The target is a HicB-like antitoxin from a toxin-antitoxin system of Alphaproteobacteria.

Target sequence: MYRVWYWAMIDRDSDGRVVASVPDLDDVAVSASSEKDALAHLTVLAAERVRAAVEGGQRVPGRRHFTELPSRFRTKEIGRAIIPVEVGRTAAWPAPPFEMSP

Starting nanobody, numbered sequentially along the chain: QVQLVESGGGVVQPGRSLRLSCAASGSISNIFFMGWYRQAPGKQRELVASIISGNGYTNYADSVKGRFTISRDNSKNTMYLQMNSLKPEDTAVYYCYALLLSGGLGSFKRADDYWGQGTQVTVSS

The two are predicted to dock like this:
């Protein structure tokens, strides 16, 4: 079991919900009412996605540089964060990582 | 759409037990993650216990390990929190929480969260 750190993009959609997503994991995403909840639950979902991919014989994707993260035009970006994704077992519920502004 | 309804809260003395229930209804086949959060007055809401539907993995806050047990009855779409050896520090509103997958089958592409209304647990002498 080991940890991989991925960039999460944090956006607000037109309904006012917060969407946190991981571009390097094919835009796996969680929609929630707060940034804290979106990031915390995204970490759990991303870990299960990576687990399923590894069980299916796929390699764990690498993390891109933050300057390579996509621009969003249909949502308002409110931040970016680096999140820990556990590989090998379902991760414990970690605290959200530090945010970084673009 | 999913509705979550908590029950089983109340006022108890220290050292006693309570069992919370969270019944899920609606389009429940895509529930990926369920859990209990609690919020005491003046504090931030914190995760107490969780269970992942696919693999059954459970997680607990350090403050409740060995005292609380989360379980799920898939035939009734109900999650339980057995709370033993209750302490005054466990006093809080307890919320049921679920993440539902939305999107293609088995993709883990997107999830949306749902919250219950909360049930009060008060532990006092």
């Amino acid at each position: 079991m080991y940890r991989v750190w991925y960039w999460a993009m944090i956006d607000r959609d037109s309904d006012g919900r917060v969407v946190a997503s991981v571009p390097d994991l094919d835009d796996v995403a969680v929609s929630a009412s707060s940034e804290k909840d979106a990031l915390a639950h995204l970490t759990v979902l991303a870990a299960e996605r990576v687990r399923a991919a590894v069980e299916g014989g796929q390699r764990v994707p690498g993390r891109r540089h933050f300057t390579e993260l996509p621009s969003r035009f249909r949502t308002k970006e409110i931040g970016r964060a680096i999140i820990p994704v556990e590989v090998g077992r379902t991760a414990a519920w970690p605290a959200p990582p530090f945010e970084m502004s673009p | 759409q999913v509705q979550l309804v908590e029950s089983g809260g109340g006022v108890v003395q220290p050292g006693r037990s309570l069992r919370l229930s969270c019944a899920a209804s609606g389009s429940i086949s895509n529930i990926f993650f369920m859990g209990w959060y609690r919020q005491a007055p003046g504090k931030q809401r914190e995760l107490v216990a969780s269970i992942i539907s696919g693999n059954g993995y459970t997680n607990y806050a350090d403050s409740v390990k060995g005292r609380f047990t989360i379980s799920r009855d898939n035939s009734k779409n109900t999650m339980y929190l057995q709370m033993n050896s209750l302490k005054p520090e466990d006093t809080a509103v307890y919320y049921c929480y679920a993440l539902l997958l939305s999107g293609g089958l088995g993709s883990f592409k997107r999830a949306d969260d749902y919250w219950g209304q909360g049930t009060q647990v008060t532990v006092s002498s």

All structures and binding outcomes here are computed predictions, not measurements.

## Trial 1: Position 113

The first substitution is aspartate 113 to histidine, in the nanobody's CDR3 loop. Asp113 forms a salt bridge with the target's Arg17, pairs backbones with Ser31 and touches Ala32, but sits near the like-charged Asp37.

The variant is predicted to bind much more weakly than its parent, the starting design. No reliable complex emerges, so a poor fit for the rigid ring is only a guess.

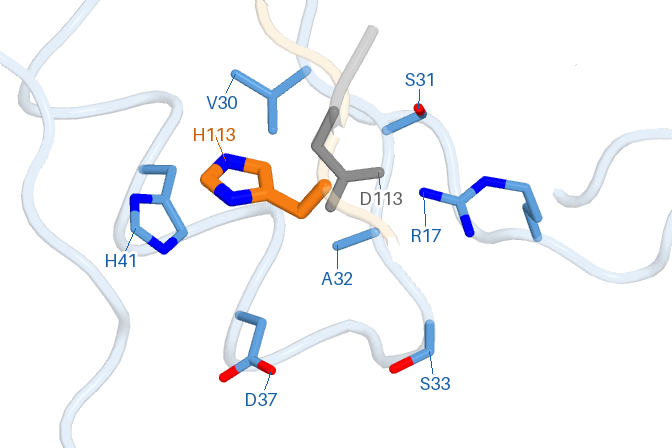
Aspartate 113 (gray) to histidine (orange), near the target's Arg17, Ser31 and Asp37 (blue). Throughout, dashed lines are the polar contacts of just the one model drawn; only those that persist from model to model count as bonds in the text.

## Trial 2: Position 55

Next comes asparagine 55 to tyrosine, in CDR2. Asn55 hydrogen-bonds to the target's Glu48 and Thr90.

Predicted binding is far weaker, and the nanobody's placement becomes uncertain. A bulky ring probably cannot reproduce the small amide's bonds.

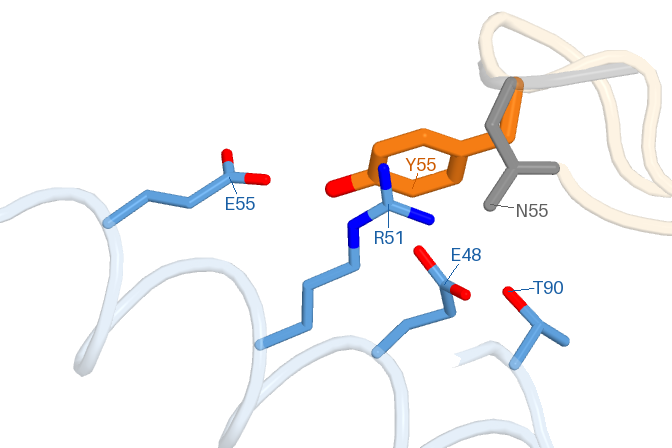
Asparagine 55 to tyrosine, overlaid on the parent's pose near target Glu48 and Thr90.

## Trial 3: Position 32

In CDR1, the substitution is phenylalanine 32 to isoleucine. Phe32 rests against Val44, Leu45 and Glu48 on a target helix.

This design is expected to bind much more weakly, with no dependable pose. Isoleucine is also hydrophobic, but its shorter, branched shape may cover the helix poorly.

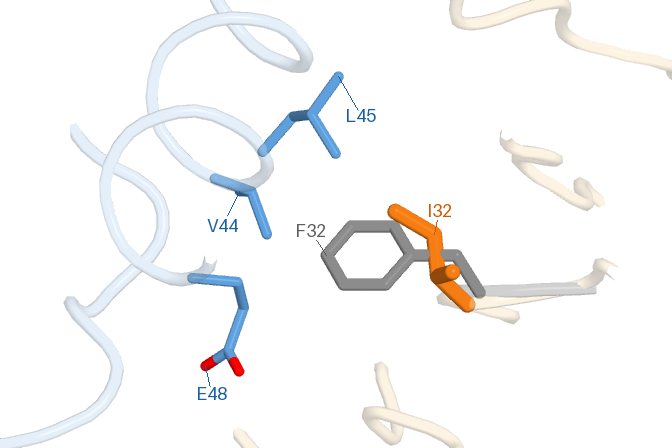
Phenylalanine 32 to isoleucine, overlaid on the parent's pose beside target Val44, Leu45 and Glu48.

## Trial 4: Positions 57 and 111

This trial combines tyrosine 57 to glutamate with alanine 111 to leucine. Tyr57, in CDR2, touches the target's Thr90. Ala111, in CDR3, makes backbone hydrogen bonds with Ala29 and Ser31 on a target strand.

The pair is predicted to bind far more weakly and yields no credible complex. Either the new charge or the added bulk could be responsible.

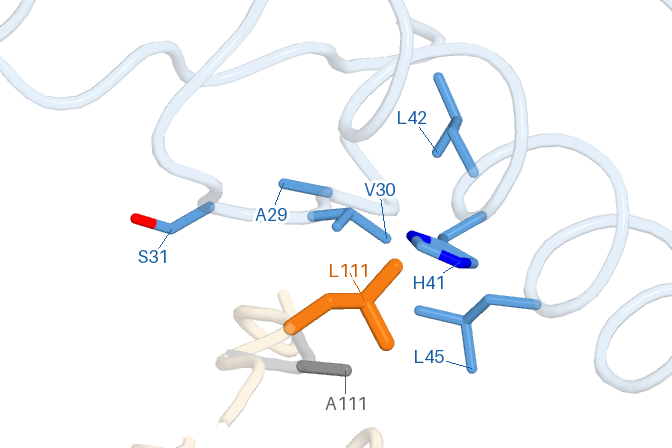
Alanine 111 to leucine, overlaid on the parent's pose near target Ala29, Val30 and Ser31.

## Trial 5: Positions 99 and 107

Two CDR3 residues change: leucine 99 to phenylalanine and serine 107 to threonine. Leu99 leans on the target's His41, and the backbone of Ser107 bonds to Arg49.

Modelled binding weakens sharply, leaving the pose unresolved. Both replacements are larger and might crowd the loop, but their effects cannot be separated.

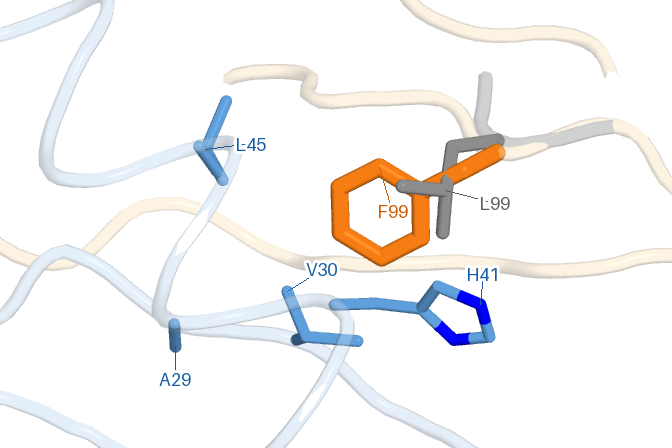
Leucine 99 to phenylalanine, overlaid on the parent's pose near target Val30, His41 and Leu45.

## Trial 6: Position 113

Aspartate 113 to glutamate lengthens the side chain lying between the target's Arg17 and Asp37.

The prediction is for much weaker binding, without a trustworthy pose. Keeping the charge is evidently not enough, perhaps because the longer acid reaches closer to Asp37.

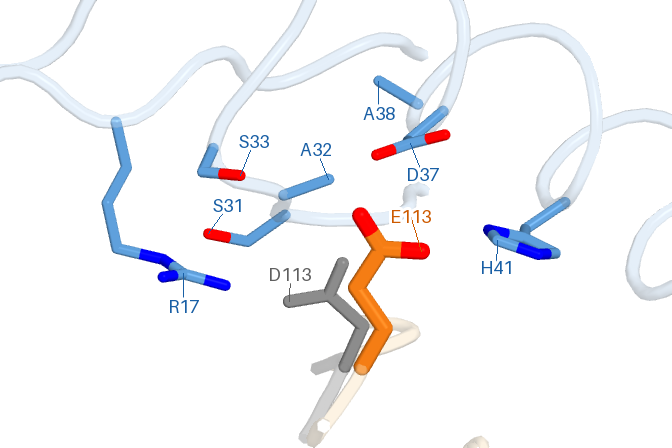
Aspartate 113 to glutamate, overlaid on the parent's pose near target Arg17 and Asp37.

## Trial 7: Positions 97, 108 and 112

Here CDR3 takes tyrosine 97 to glutamine, phenylalanine 108 to glutamine and aspartate 112 to isoleucine. Tyr97 hydrogen-bonds to the target's His41, Phe108 lies across Leu45, Glu48, Arg49 and Ala52, and Asp112 only grazes Ser31.

The variant is predicted to bind far more weakly and finds no convincing position. Stripping aromatic cover from the helix is a plausible cause, though no single substitution can be blamed.

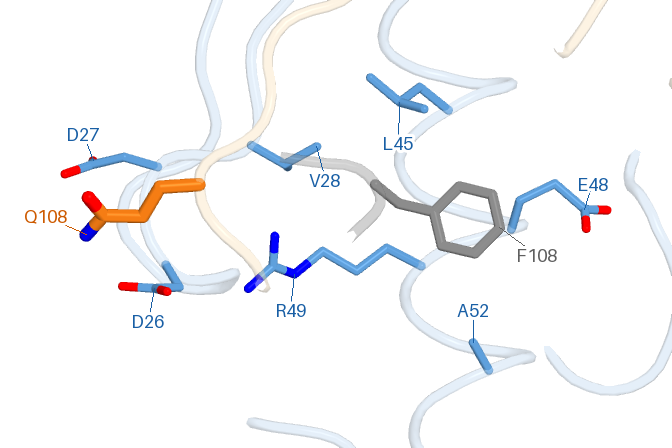
Phenylalanine 108 to glutamine, overlaid on the parent's pose near target Leu45, Glu48, Arg49 and Ala52.

## Trial 8: Positions 33 and 54

This trial pairs phenylalanine 33 to methionine, in CDR1, with glycine 54 to arginine, in CDR2. Phe33 touches the target's His41, Val44 and Trp93, while Gly54 has no lasting contact.

The design is predicted to bind more tightly and becomes the parent. Arg54 forms a salt bridge with the target's Glu48 and lies against Arg51 despite their like charges. Met33 keeps Val44 and Trp93 but leaves His41, and the nanobody's Tyr97 loses its hydrogen bond to that histidine. The salt bridge may explain the gain, although methionine could contribute too.

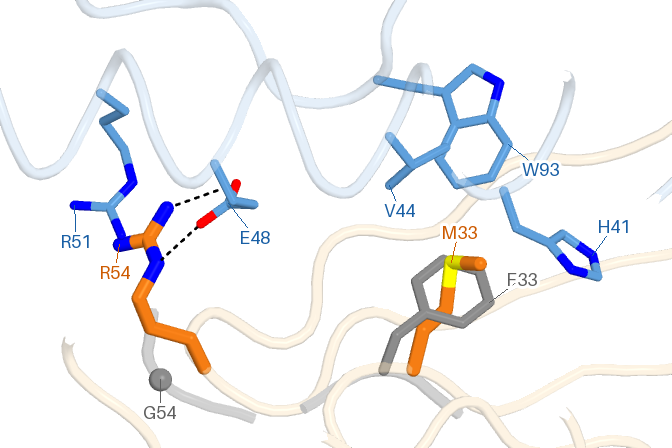
Phenylalanine 33 to methionine and glycine 54 to arginine, with target Val44, Glu48, Arg51 and Trp93.

## Trial 9: Position 111

Alanine 111 to tryptophan puts a large side chain where the nanobody's backbone pairs with the target's Ala29 and Ser31.

Much weaker binding is predicted, with no settled pose. Backbone pairing holds the chains close, likely leaving too little room for the rings.

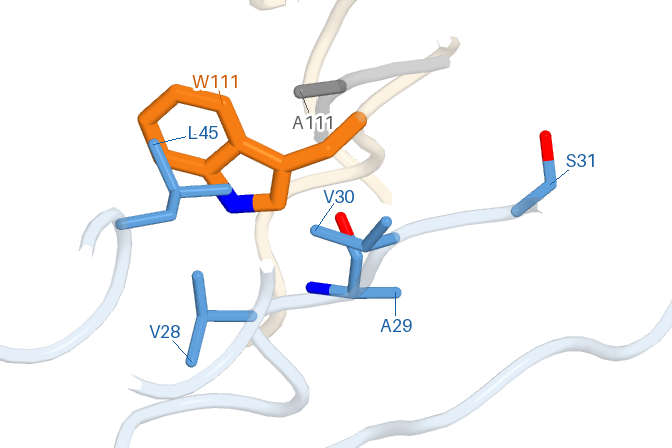
Alanine 111 to tryptophan, overlaid on the parent's pose near target Ala29, Ser31 and Leu45.

## Trial 10: Position 57

The substitution is tyrosine 57 to methionine. In the current parent, Tyr57 has no persistent contact with the target.

This variant is predicted to bind more weakly. Met57 reaches the target's Thr90, but the nanobody's Asp113 loses its backbone bond to Ser31. An added contact can come with a loss elsewhere, though the link here is unclear.

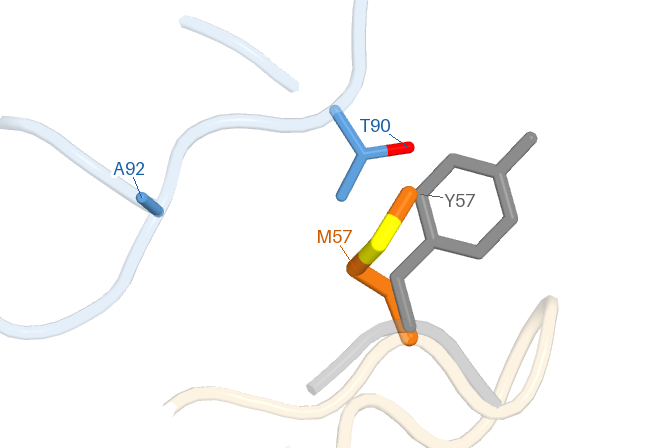
Tyrosine 57 to methionine, beside target Thr90 and Ala92.

## Trial 11: Position 111

Alanine 111 to leucine is now tried alone, at the backbone pairing with the target's Ala29 and Ser31.

Predicted binding is far weaker, and no reliable complex forms. Leucine thus does damage without the glutamate of trial 4. Together with tryptophan, it suggests that this site needs a small side chain.

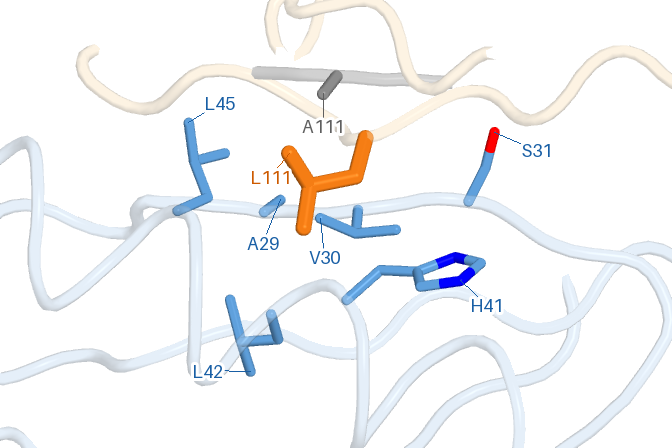
Alanine 111 to leucine, overlaid on the parent's pose near target Ala29, Ser31 and His41.

## Trial 12: Positions 50, 99 and 108

This trial brings serine 50 to glycine, leucine 99 to valine and phenylalanine 108 to glycine. Ser50, in CDR2, touches the target's Trp93, Leu99 meets His41, and Phe108 covers the helix from Leu45 to Ala52.

The design is expected to bind much more weakly. It adopts a different pose, with Val99 on the target's Phe66, Gly108 brushing Ile82, Ile83 and Pro84, and Gly50 making no steady contact. Trimming all these side chains probably removes too much of the original packing.

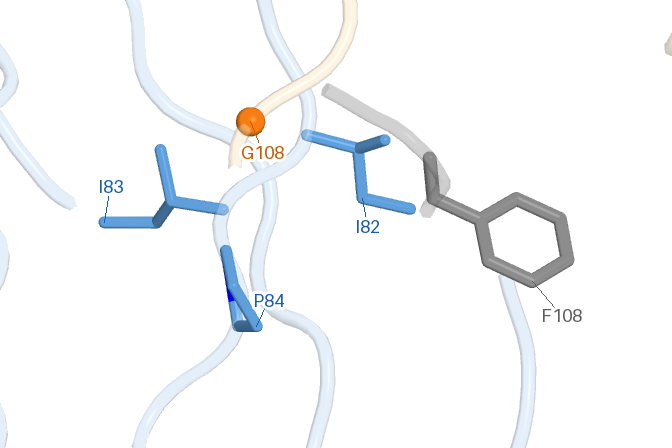
Phenylalanine 108 to glycine, with the parent overlaid on the new pose near target Ile82, Ile83 and Pro84.

## Trial 13: Position 32

Phenylalanine 32 to tryptophan enlarges the ring on the target's Val44, Leu45 and Glu48.

The result is far weaker predicted binding. Trp32 touches the same residues, and the nanobody's Asp113 even escapes its like-charge contact with Asp37, so the contacts do not explain the loss. Given the isoleucine result, phenylalanine's particular shape seems to matter.

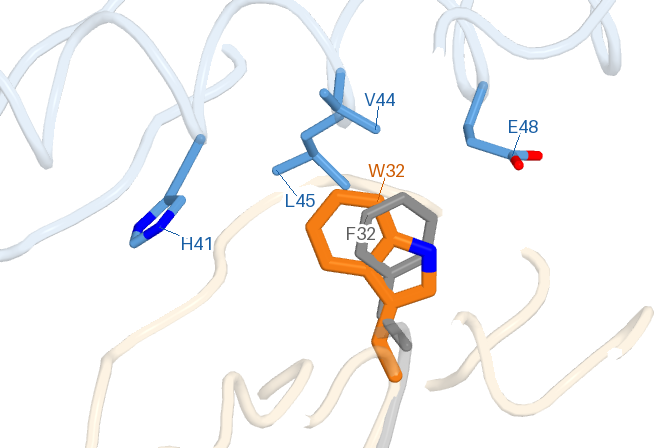
Phenylalanine 32 to tryptophan, against target Val44, Leu45 and Glu48.

## Trial 14: Positions 108 and 113

Phenylalanine 108 to histidine comes with aspartate 113 to serine. Phe108 covers the target helix around Leu45, and Asp113 pairs with the target's Arg17 and Ser31.

This combination is predicted to bind much more weakly, and its placement is uncertain. Histidine is more polar than phenylalanine and serine offers little packing surface, so either might be at fault.

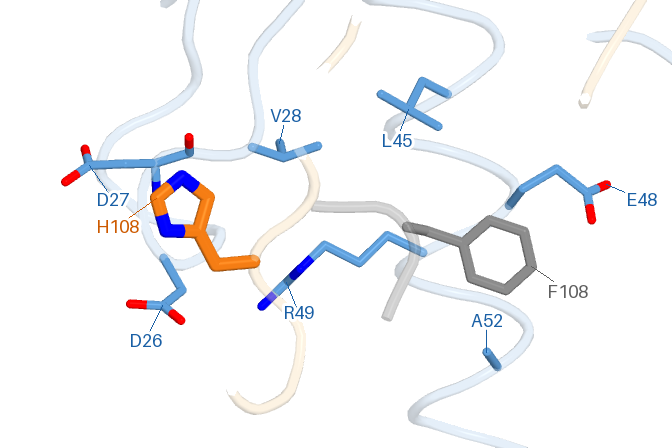
Phenylalanine 108 to histidine, overlaid on the parent's pose near target Leu45, Glu48 and Arg49.

## Trial 15: Position 113

Aspartate 113 to leucine removes the charge that attracts the target's Arg17 and opposes its Asp37.

The variant is predicted to bind more tightly and takes over as the parent. Leu113 keeps the backbone pairing with Ser31, bonds to Arg17 through its backbone, and nestles against Ala32, Asp37 and His41. The nanobody's Met33 also reaches the target's Pro94. Better packing and relief from repulsion apparently outweigh the lost salt bridge. Histidine also removed the charge, on an earlier parent, so shape and hydrophobicity likely matter too.

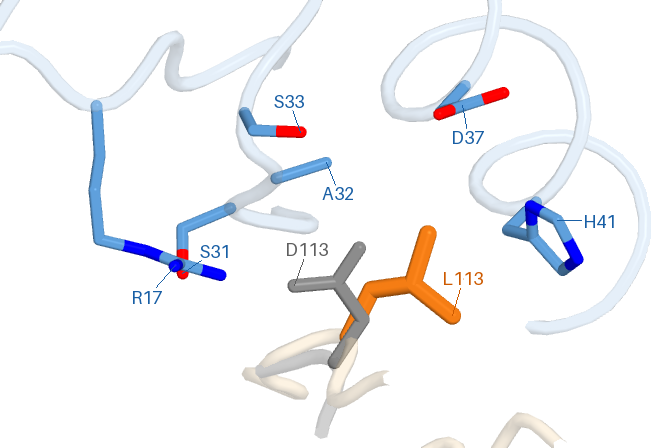
Aspartate 113 to leucine, among target Arg17, Ser31, Ala32, Asp37 and His41.

## Trial 16: Positions 97, 108 and 109

The substitutions are tyrosine 97 to glutamate, phenylalanine 108 to lysine and lysine 109 to tyrosine. Tyr97 rests on the target's His41, and Phe108 covers Leu45, Glu48, Arg49 and Ala52. Lys109 forms a salt bridge with Asp26 and pairs backbones with Ala29.

Tighter binding is predicted, and all three are kept. Tyr109 retains the Ala29 pairing and now covers the target's Val28, Leu45, Glu48 and Arg49, while Lys108 touches Asp26, so the neighbors roughly trade roles. Glu97 hydrogen-bonds to His41, and framework Trp115 gains a bond to Asp37. The nanobody gives up contacts from Met33 to Pro94, Tyr37 to His41 and Asp112 to Ser31.

Unlike earlier replacements of Phe108, this one supplies another hydrophobic ring for the helix. That may be why it is tolerated, though no substitution here is tested alone.

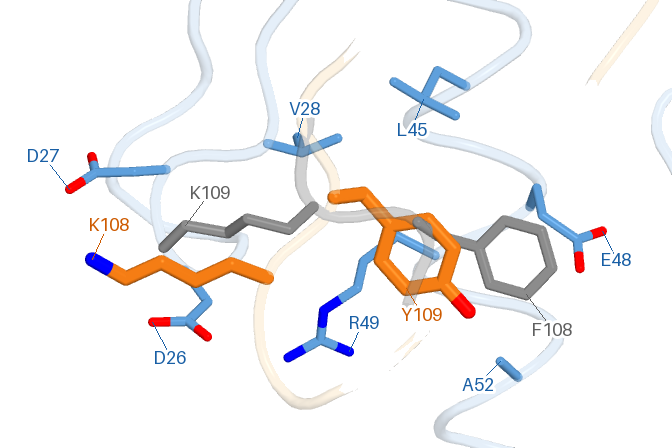
Lysine 109 to tyrosine and phenylalanine 108 to lysine, near target Asp26, Val28, Leu45, Glu48 and Arg49.

## What the predictions favor

The best design comes from trial 16 and carries Met33, Arg54, Glu97, Lys108, Tyr109 and Leu113. It has a confidently modelled interface and is predicted to bind much more tightly than the starting nanobody.

Final sequence: QVQLVESGGGVVQPGRSLRLSCAASGSISNIFMMGWYRQAPGKQRELVASIISRNGYTNYADSVKGRFTISRDNSKNTMYLQMNSLKPEDTAVYYCEALLLSGGLGSKYRADLYWGQGTQVTVSS

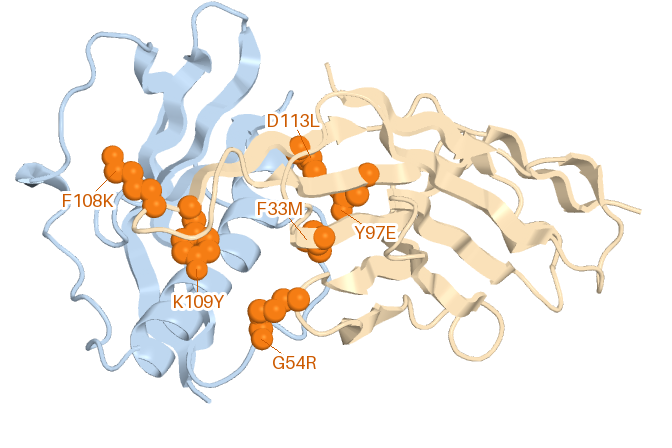
The final complex, with the target pale blue, the nanobody pale orange and its changed side chains as orange spheres.

The predictions favor a CDR3 whose backbone pairs with the target's Ala29 and Ser31 through positions 109, 111 and 113, with a small alanine at 111 and a hydrophobic leucine at 113. They also favor aromatic cover on the target helix around Leu45, from Phe32 and a ring at 108 or 109. In the best model, polar partners surround this core: the nanobody's Arg54 meets Glu48, Glu97 meets His41, and framework Arg45 and Trp115 meet Asp37.

The predictions argue against bulk at 111, histidine or glutamate at 113, isoleucine or tryptophan at 32, tyrosine at 55 and methionine at 57. They also caution against removing the ring at 108 without supplying another beside it.